A tryptophan on a helix of the target, a bacterial DUF4258 domain-containing protein, lay amid the heavy-chain loops of a designed antibody Fv. Beside it ran a hydrophobic patch and the edge of a β-strand. All structures and effects described here came from computational prediction and may not reflect real binding.

The target sequence was: MKLIYRKHAIIRMFERGIRDEDIRWVLSSGEIISDYPNDSPYPSRLILGWVDKNPIHVLTAQAEDDQMIVITAYRPDSKLWESDFKRKRP

The starting Fv was: VH: QVQLVQSGAEVKKPGASVKVSCKAFGYTDLYHIIHWVRQAPGQGLEWVGWISLYRGETRYAQKFQGRVTMTRDTSISTAYMELSRLRSDDTAVYYCARQGLDYVNGLGSWGQGTMVTVSS VL: DIQMTQSPSSVSASVGDRVTIACQASQYTSQFLNWYQQRPGKAPQLLIYATSTLESGVPSRFSGSGSGTDFTLTINSLQPEDFATYYCQQKYNGRVTFGGGTKLEIK

The two are predicted to dock like this:
């Protein structure tokens, strides 16, 4: 599988110290926490993974030809997310 | 086109340990995860655990926690599973399987299996 | 850990029949489900991933469906080479669970 990073994702990763290897780890070891079937041009999914016990969210879409698009990535804020980082706080 | 080749059959006594190897042939991304799955004679598949080749991180099934150790040698693209304090009910074929780089977690490549016999 | 319950545990069918195998998760996980085929004396092979996507080289007579906790594998127009045991599988909270298997015998 080939990863395609959107420009916004690269900027966010640089700003937050998220490396390519962290993204690859989240995509292989993580789990789906939100599904966006109506996103264009491809359905997208929010993936939760953990690097050295730190949560990372990756928004991704599966494209044709065994390509996966990394739309954005960020370190979720514990003030905004429940302790499992799967659901937003009320 | 990745092939996984496992070490040969083992016969052990109760209380001993066994270490099974799984070598990947071909060009492989180190970000992949190697799973270990066993199958006792006439029984179903039982997940033992996984190891990341790149990170060395492991996850074990609760049943095996404390008895299994998974390691890897990235220089020869090889994963290892060591099971200690063997019992007769550890007799099984032990498979390694490679998970692709995706969250769907499909095990797309399987080794040929290693028979481990624990004679009581 | 989650539990995956497969039914039936075995089934006998004739060539040309339609066979359906069920797999039920003990709780909702929101994750995809995978299916494996294991022929006697061989390692398992990935058959269906992401609940409904056929692995490369898998004939179109196989299909997968389902959502929530209930999933099915269907074989249309059963062929002699489909004699095998079938397993479902899911990963949740970093741990993997297989179903108990369904042995398909051809009459």
């Amino acid at each position: 599988m080939k990863l395609i990073y959107r420009k916004h994702a690269i900027i966010r990763m640089f700003e937050r110290g998220i490396r390519d290897e962290d993204i690859r780890w989240v995509l292989s070891s993580g789990e789906i926490i939100s599904d966006y079937p109506n996103d264009s041009p491809y359905p997208s999914r929010l993936i939760l993974g953990w690097v050295d016990k730190n949560p990372i969210h990756v928004l991704t879409a599966q494209a044709e030809d065994d390509q996966m698009i990394v739309i954005t990535a960020y370190r979720p804020d514990s003030k905004l997310w429940e302790s499992d980082f799967k659901r937003k706080r009320p | 086109q990745v092939q996984l080749v496992q070490s040969g059959a083992e016969v052990k006594k109760p209380g001993a340990s066994v270490k099974v190897s799984c070598k990947a042939f071909g060009y492989t991304d180190l970000y992949h995860i190697i799973h270990w799955v066993r199958q006792a004679p006439g029984q179903g598949l039982e997940w033992v655990g996984w190891i990341s080749l790149y990170r060395g991180e492991t996850r074990y099934a609760q049943k095996f926690q404390g008895r299994v150790t998974m390691t890897r040698d990235t220089s020869i693209s090889t994963a290892y599973m060591e099971l200690s304090r063997l019992r007769s009910d550890d007799t099984a074929v032990y498979y390694c399987a490679r998970q692709g780089l995706d969250y769907v977690n499909g095990l797309g490549s399987w080794g040929q299996g290693t028979m481990v016999t624990v004679s009581s | 850990d989650i539990q995956m319950t497969q039914s039936p545990s075995s089934v006998s069918a004739s060539v040309g029949d339609r066979v359906t195998i069920a797999c039920q998760a003990s709780q909702y996980t929101s994750q995809f489900l995978n299916w494996y085929q294991q022929r006697p004396g061989k390692a398992p092979q990935l058959l269906i991933y992401a609940t409904s996507t056929l692995e490369s080289g898998v004939p179109s007579r196989f299909s997968g469906s389902g959502s929530g906790t209930d999933f099915t594998l269907t074989i249309n127009s059963l062929q002699p080479e489909d004699f095998a045991t079938y397993y479902c599988q899911q990963k949740y909270n970093g741990r993997v669970t297989f179903g108990g298997g369904t042995k398909l015998e051809i009459k």

Numbering is sequential along each chain and follows no antibody scheme. Binder residues are marked heavy or light, and unmarked residues belong to the target.

At the outset the tryptophan, Trp25, was surrounded by heavy Ile33, Trp50, Ser52, Arg55 and Glu57. Heavy Tyr103 of CDR-H3 lay against Leu27, Ile32, Arg45, Ile47, Thr60 and Met68, while the light chain met the strand at Glu31 and Ile32. Each step mutated the current lead, the best design up to that point.

Step 1 introduced heavy Y103D, which sharply lowered predicted binding. The tyrosine had covered a largely nonpolar surface and shared a backbone hydrogen bond with Leu27. With aspartate, the Fv could not be placed reliably on the target. A short, charged side chain was probably a poor substitute for a ring in such surroundings.

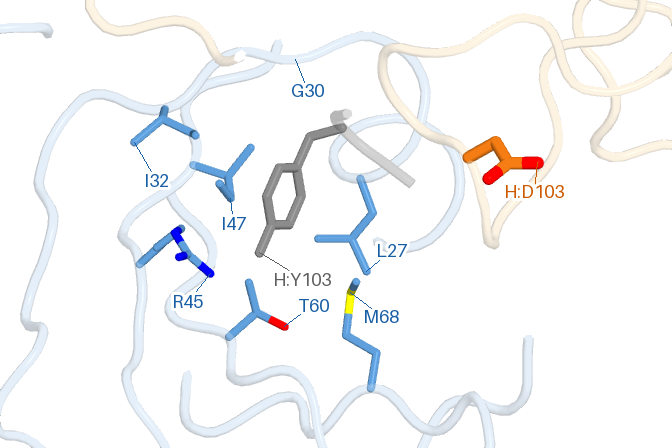
Heavy Y103D is overlaid on the earlier pose near Leu27, Ile32 and Met68, with the old side chain gray, the new one orange and target residues blue. Throughout, dashed lines are the polar contacts of just the one model drawn; the text follows the consensus of the predictions, so the two can differ.

The thing to know about step 2, heavy E57K+Y103N, is that it greatly weakened the modelled interaction. Heavy Glu57 had rested on Trp25, and its charge was reversed just as the tyrosine ring gave way to a small amide. No dependable complex emerged, and the cost could not be divided between the mutations.

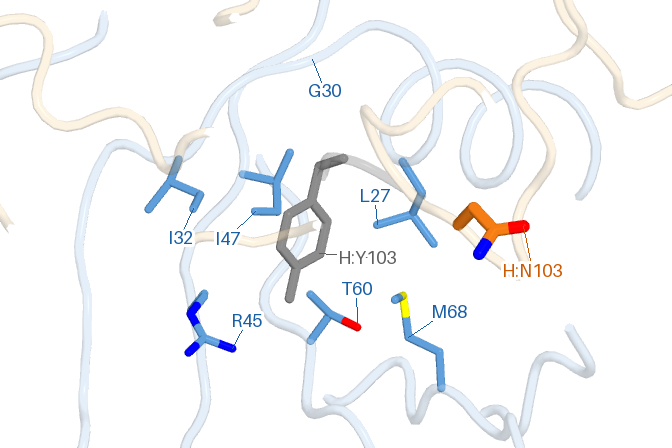
Heavy Y103N is overlaid on the earlier pose beside Leu27, Ile47 and Thr60.

Step 3 assessed heavy Y31G+S52F, and the variant was predicted to bind far less strongly than the current lead. Heavy Tyr31 had leaned on Glu21 and Arg24, and heavy Ser52 on Trp25. Glycine removed a contact surface, and phenylalanine may have crowded the tryptophan, but the new arrangement was too uncertain to confirm either explanation.

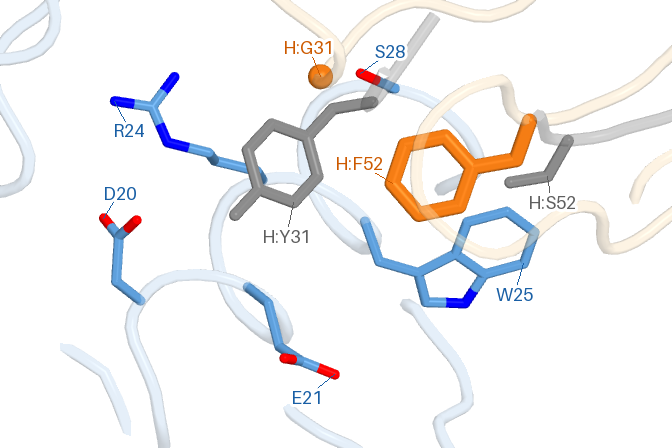
Heavy Y31G+S52F is shown with Glu21, Arg24 and Trp25.

Step 4 put heavy Y31F+Y103D in the binder: by prediction, a much poorer partner than the current lead. The first mutation removed only a hydroxyl from the ring facing Glu21 and Arg24. The binding mode was again unresolved, an effect the aspartate had already produced alone, so little could be learned about the phenylalanine.

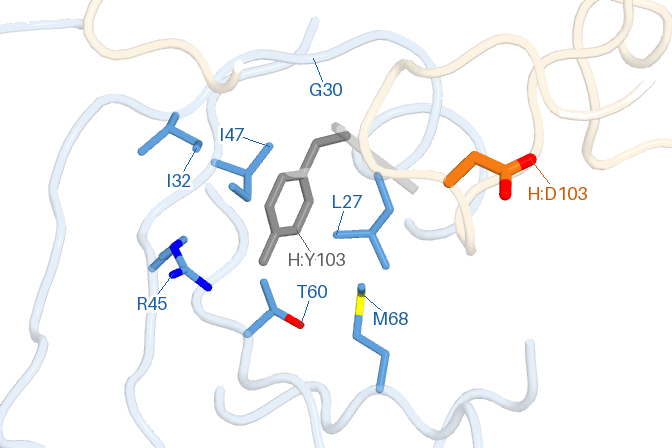
Heavy Y103D is superimposed on the earlier pose among Ile32, Arg45 and Ile47.

In step 5, the complex with the heavy D102F variant was computed to be tighter than that of the current lead. The aspartate had touched only Met1, whereas phenylalanine reached Met1, Leu3, Leu27 and Met68. Heavy Tyr103 also gained a hydrogen bond to Thr60, although heavy Tyr54 lost its packing against Glu21, as did heavy Leu101 against Arg24. Covering these nonpolar side chains with a ring, with no carboxylate to strip of water, plausibly outweighed the losses. This variant became the current lead.

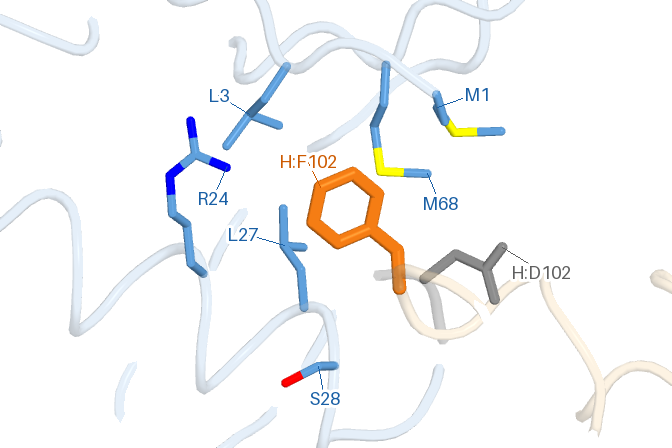
Heavy D102F is shown with Met1, Leu3, Leu27 and Met68.

Step 6 repeated heavy Y103D, and here it lowered predicted binding steeply. The tyrosine had combined its hydrophobic contacts with the bond to Thr60, and without it no trustworthy orientation was found. The neighbouring phenylalanine apparently could not compensate.

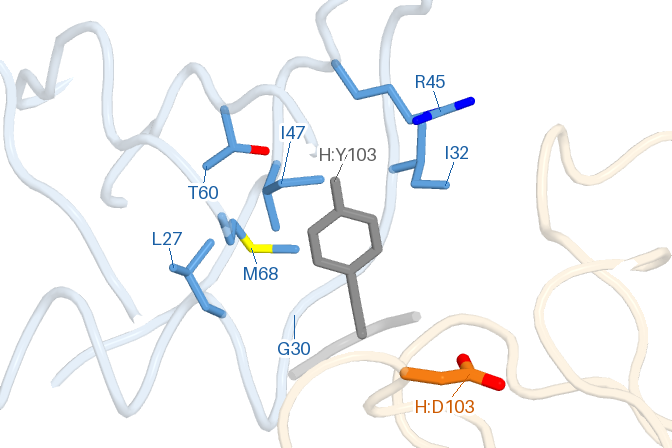
Heavy Y103D is laid onto the earlier pose next to Leu27, Thr60 and Met68.

The point about step 7, heavy F102M, is that it weakened the computed interaction. Methionine still touched Met1 and Met68 but gave up Leu3 and Leu27. Hydrophobicity alone seemed insufficient, since a slender, flexible chain covered less of the patch than the flat ring had.

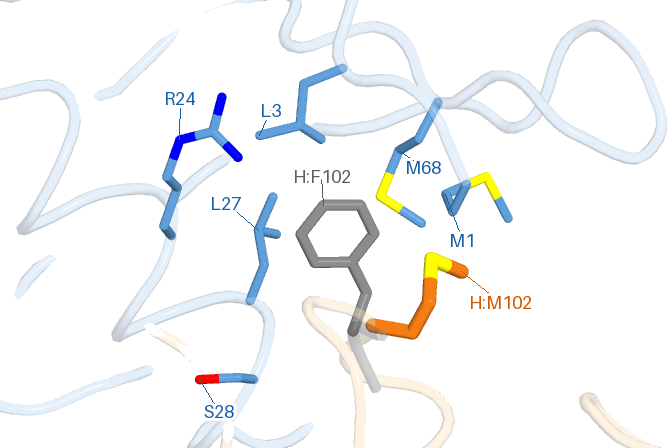
Heavy F102M appears beside Met1, Leu3, Leu27 and Met68.

When heavy I33Y was assessed in step 8, it bound far less strongly in the model than the current lead. Isoleucine had fitted against Trp25 and Ser28, while tyrosine met Trp25 and Ser29. Hydrogen bonds appeared from heavy Tyr54 to Glu21 and from the light Gly94 backbone to Glu31, but light Ser30 lost its bond to the Ile32 backbone. Such distant changes suggested that the bulkier residue had shifted the seating of the Fv.

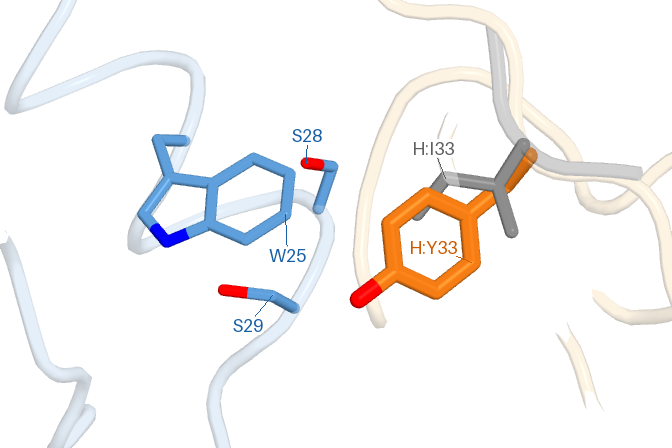
Heavy I33Y is shown with Trp25, Ser28 and Ser29.

Step 9 placed heavy R55I + light S30V in the Fv: an expected binder far poorer than the current lead. Isoleucine preserved the arginine's contact with Trp25 but not its salt bridge to Asp52. Valine touched the target's Ile32 and Ile33 but could not replace the serine's hydrogen bond to the Ile32 backbone, and light Gln31 no longer rested on Glu31. Both mutations exchanged a polar pairing for nonpolar contact, and either could have been responsible.

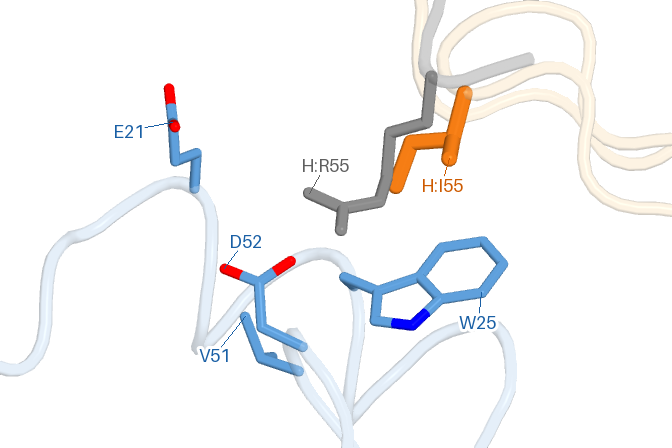
Heavy R55I is shown with Trp25, Val51 and Asp52.

The complex formed in step 10 by the light Q31L variant was predicted to be much looser than that of the current lead. Glutamine had lain along Glu31 and Ile32 and hydrogen-bonded to the Ile32 backbone; leucine merely grazed Asp35. The bonds from light Ser30 to Ile32 and from light Asn93 to Glu31 disappeared too, suggesting that the amide had helped align the light chain with the strand.

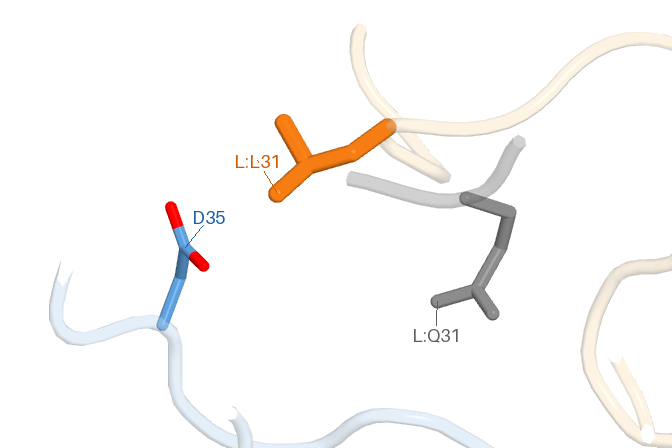
Light Q31L is shown near Asp35, with the old binder laid onto the new pose.

In step 11, heavy L101W+F102W lowered modelled binding. Heavy Leu101 had made no consistent contact, and its replacement reached Met1. Heavy Trp102 retained Met1 and Met68 but, like methionine before it, lost Leu3 and Leu27. The larger ring may have fitted the patch less well, though neither mutation was tested alone.

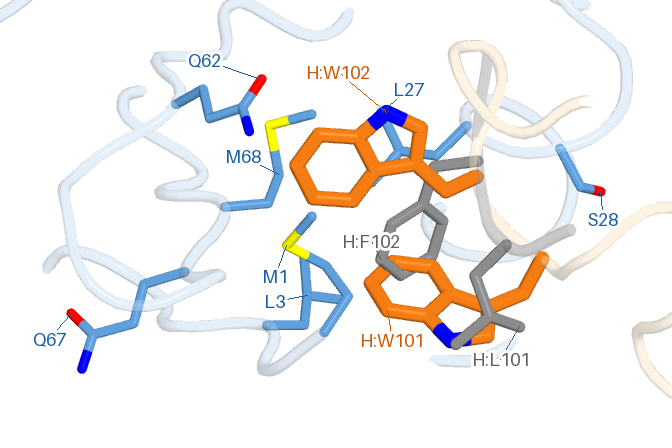
Heavy L101W+F102W appears with Met1, Leu3, Leu27 and Met68.

What mattered about heavy E57F, in step 12, was that it greatly weakened the predicted interaction. Both glutamate and phenylalanine touched Trp25, so that contact did not explain the result. The light Gly94 backbone gained a bond to Glu31, but heavy Arg55 now sat close to the like-charged Arg19. The glutamate may have served to position its arginine neighbour or offset its charge.

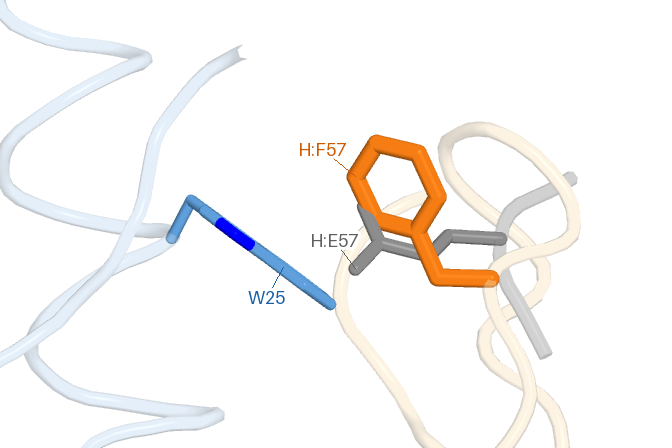
Heavy E57F is shown beside Trp25.

Step 13 assessed heavy Y103S, which was expected to bind far less strongly than the current lead. Serine made no lasting contact with the target, forfeiting the packing on Leu27, Ile32, Ile47 and Met68 along with the hydrogen bonds to Thr60 and Leu27. Heavy Tyr54 regained its packing against Glu21. The Leu27 bond needed only backbone atoms, so its loss implied that the ring had held the loop in place.

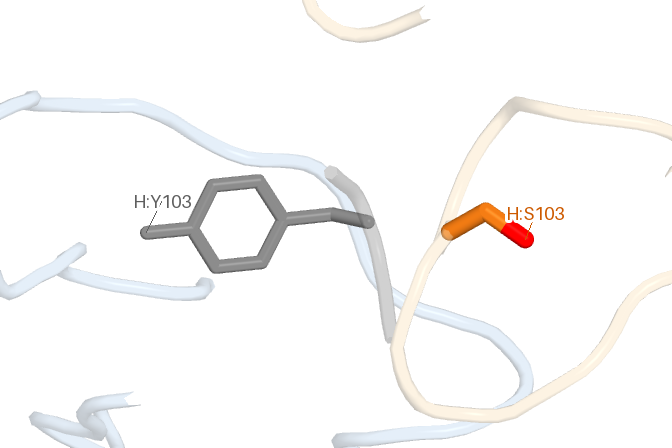
Heavy Y103S is shown with the old binder laid onto the new pose and no target residue near enough to draw.

Step 14 brought heavy Y31I+Y103N into the binder: a far poorer partner than the current lead, as computed. The mutations removed one ring from Arg24 and another from the surface around Leu27 and Ile47, and the docking became uncertain. Earlier steps pointed to the loss of heavy Tyr103 as a sufficient cause, leaving the effect of isoleucine unknown.

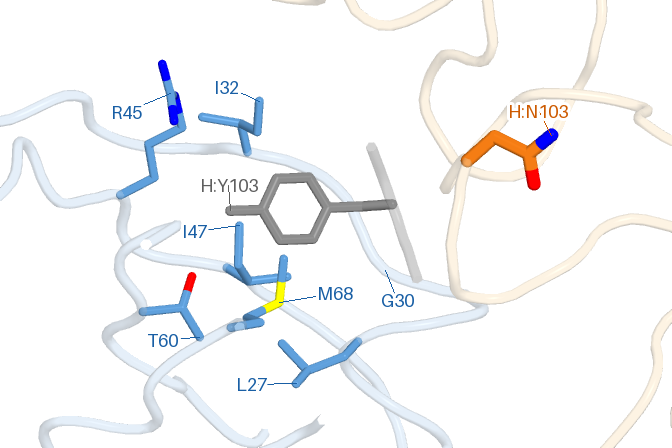
Heavy Y103N is superimposed on the earlier pose near Leu27, Ile32 and Ile47.

With heavy Q99S, in step 15, the modelled complex held less tightly than that of the current lead. Glutamine had hydrogen-bonded to the Ser28 backbone, across a gap that serine was presumably too short to span. Heavy Phe102 also slipped off Leu3. New bonds from light Lys91 to the Ser29 backbone and from the light Gly94 backbone to Glu31 did not make up the difference.

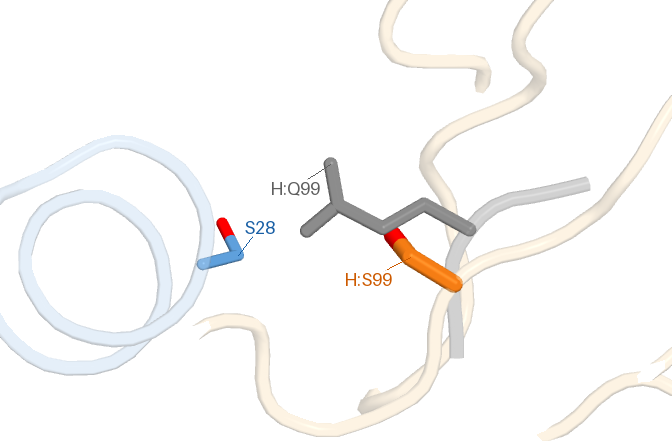
Heavy Q99S is shown with Ser28.

In step 16, heavy Y31T + light Y92N reduced predicted binding. Heavy Tyr31 had rested on Arg24, whereas threonine only brushed Ser28. Light Tyr92 had been in glancing contact with Glu31 and Lys86, and asparagine skimmed just Glu31. Light Ser30 also lost its bond to Ile32. The lost packing and the lost bond were both plausible causes, and neither mutation could be singled out.

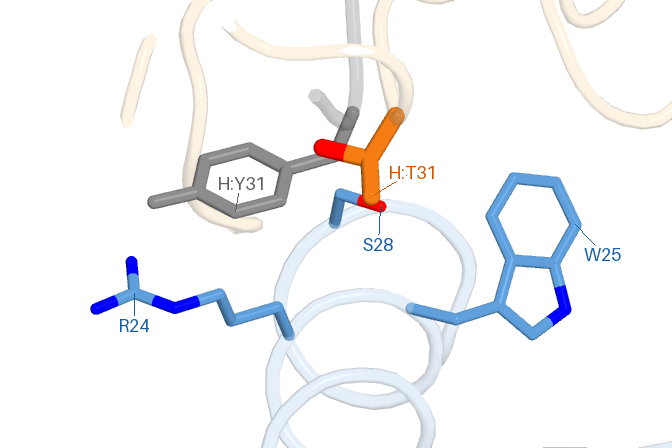
Heavy Y31T appears with Arg24, Trp25 and Ser28.

The thing to know about step 17, heavy Y31F+I33L, is that it strengthened the predicted interaction. Phenylalanine kept the tyrosine's contact with Arg24 and added Glu21, against which heavy Tyr54 also packed once more. Leucine stayed on Trp25 while relinquishing Ser28. Together these conservative changes may have settled the loops more snugly on the helix, though their separate contributions were unknown. The pair was carried forward.

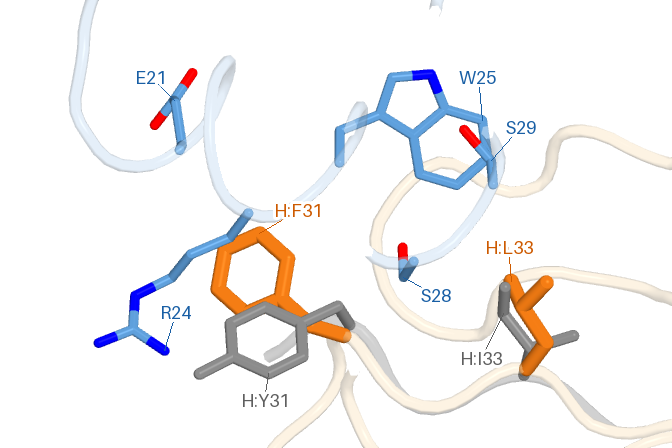
Heavy Y31F+I33L is shown with Glu21, Arg24, Trp25 and Ser28.

The best design overall thus carried heavy Y31F+I33L+D102F. It was predicted to bind far better than the starting Fv, and its interface was modelled with confidence.

Its sequence was: VH: QVQLVQSGAEVKKPGASVKVSCKAFGYTDLFHLIHWVRQAPGQGLEWVGWISLYRGETRYAQKFQGRVTMTRDTSISTAYMELSRLRSDDTAVYYCARQGLFYVNGLGSWGQGTMVTVSS VL: DIQMTQSPSSVSASVGDRVTIACQASQYTSQFLNWYQQRPGKAPQLLIYATSTLESGVPSRFSGSGSGTDFTLTINSLQPEDFATYYCQQKYNGRVTFGGGTKLEIK

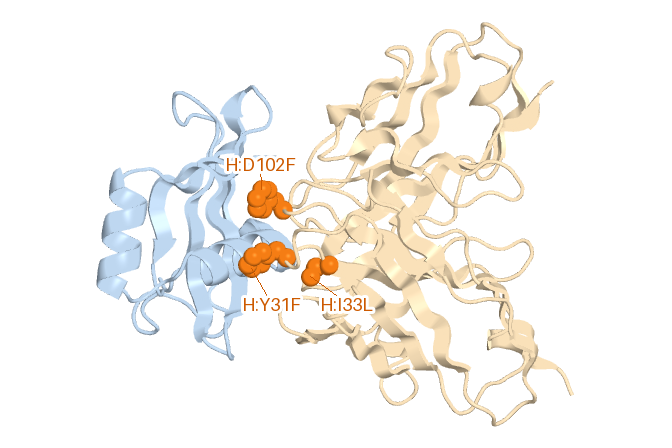
The whole final complex is shown with the target pale blue, the binder pale orange and the side chains that differ from the start as orange spheres.

Against this target, the predictions favoured adjacent aromatic residues in CDR-H3. Heavy Tyr103 covered Leu27, Ile32, Ile47 and Met68 while bonding to Thr60, and every variant with a small polar or charged residue there fared much worse. At heavy position 102, phenylalanine suited the patch of Met1, Leu3, Leu27 and Met68 better than aspartate or methionine did, and tryptophan covered less of it. Along the helix, the preferred combination was a phenyl ring at heavy position 31, facing Glu21 and Arg24, and a medium-sized aliphatic residue at heavy position 33, facing Trp25, where tyrosine appeared too bulky.

Around those nonpolar contacts, the predictions favoured keeping polar partners: heavy Arg55 for Asp52 with heavy Glu57 nearby, heavy Gln99 for the Ser28 backbone, and light Ser30 and Gln31 for the Ile32 backbone. The evidence for heavy Arg55 and light Ser30 came only from their joint mutation. The changes to avoid in this group were shortening heavy Gln99 and replacing the others with hydrophobic side chains, even where contact with the target survived.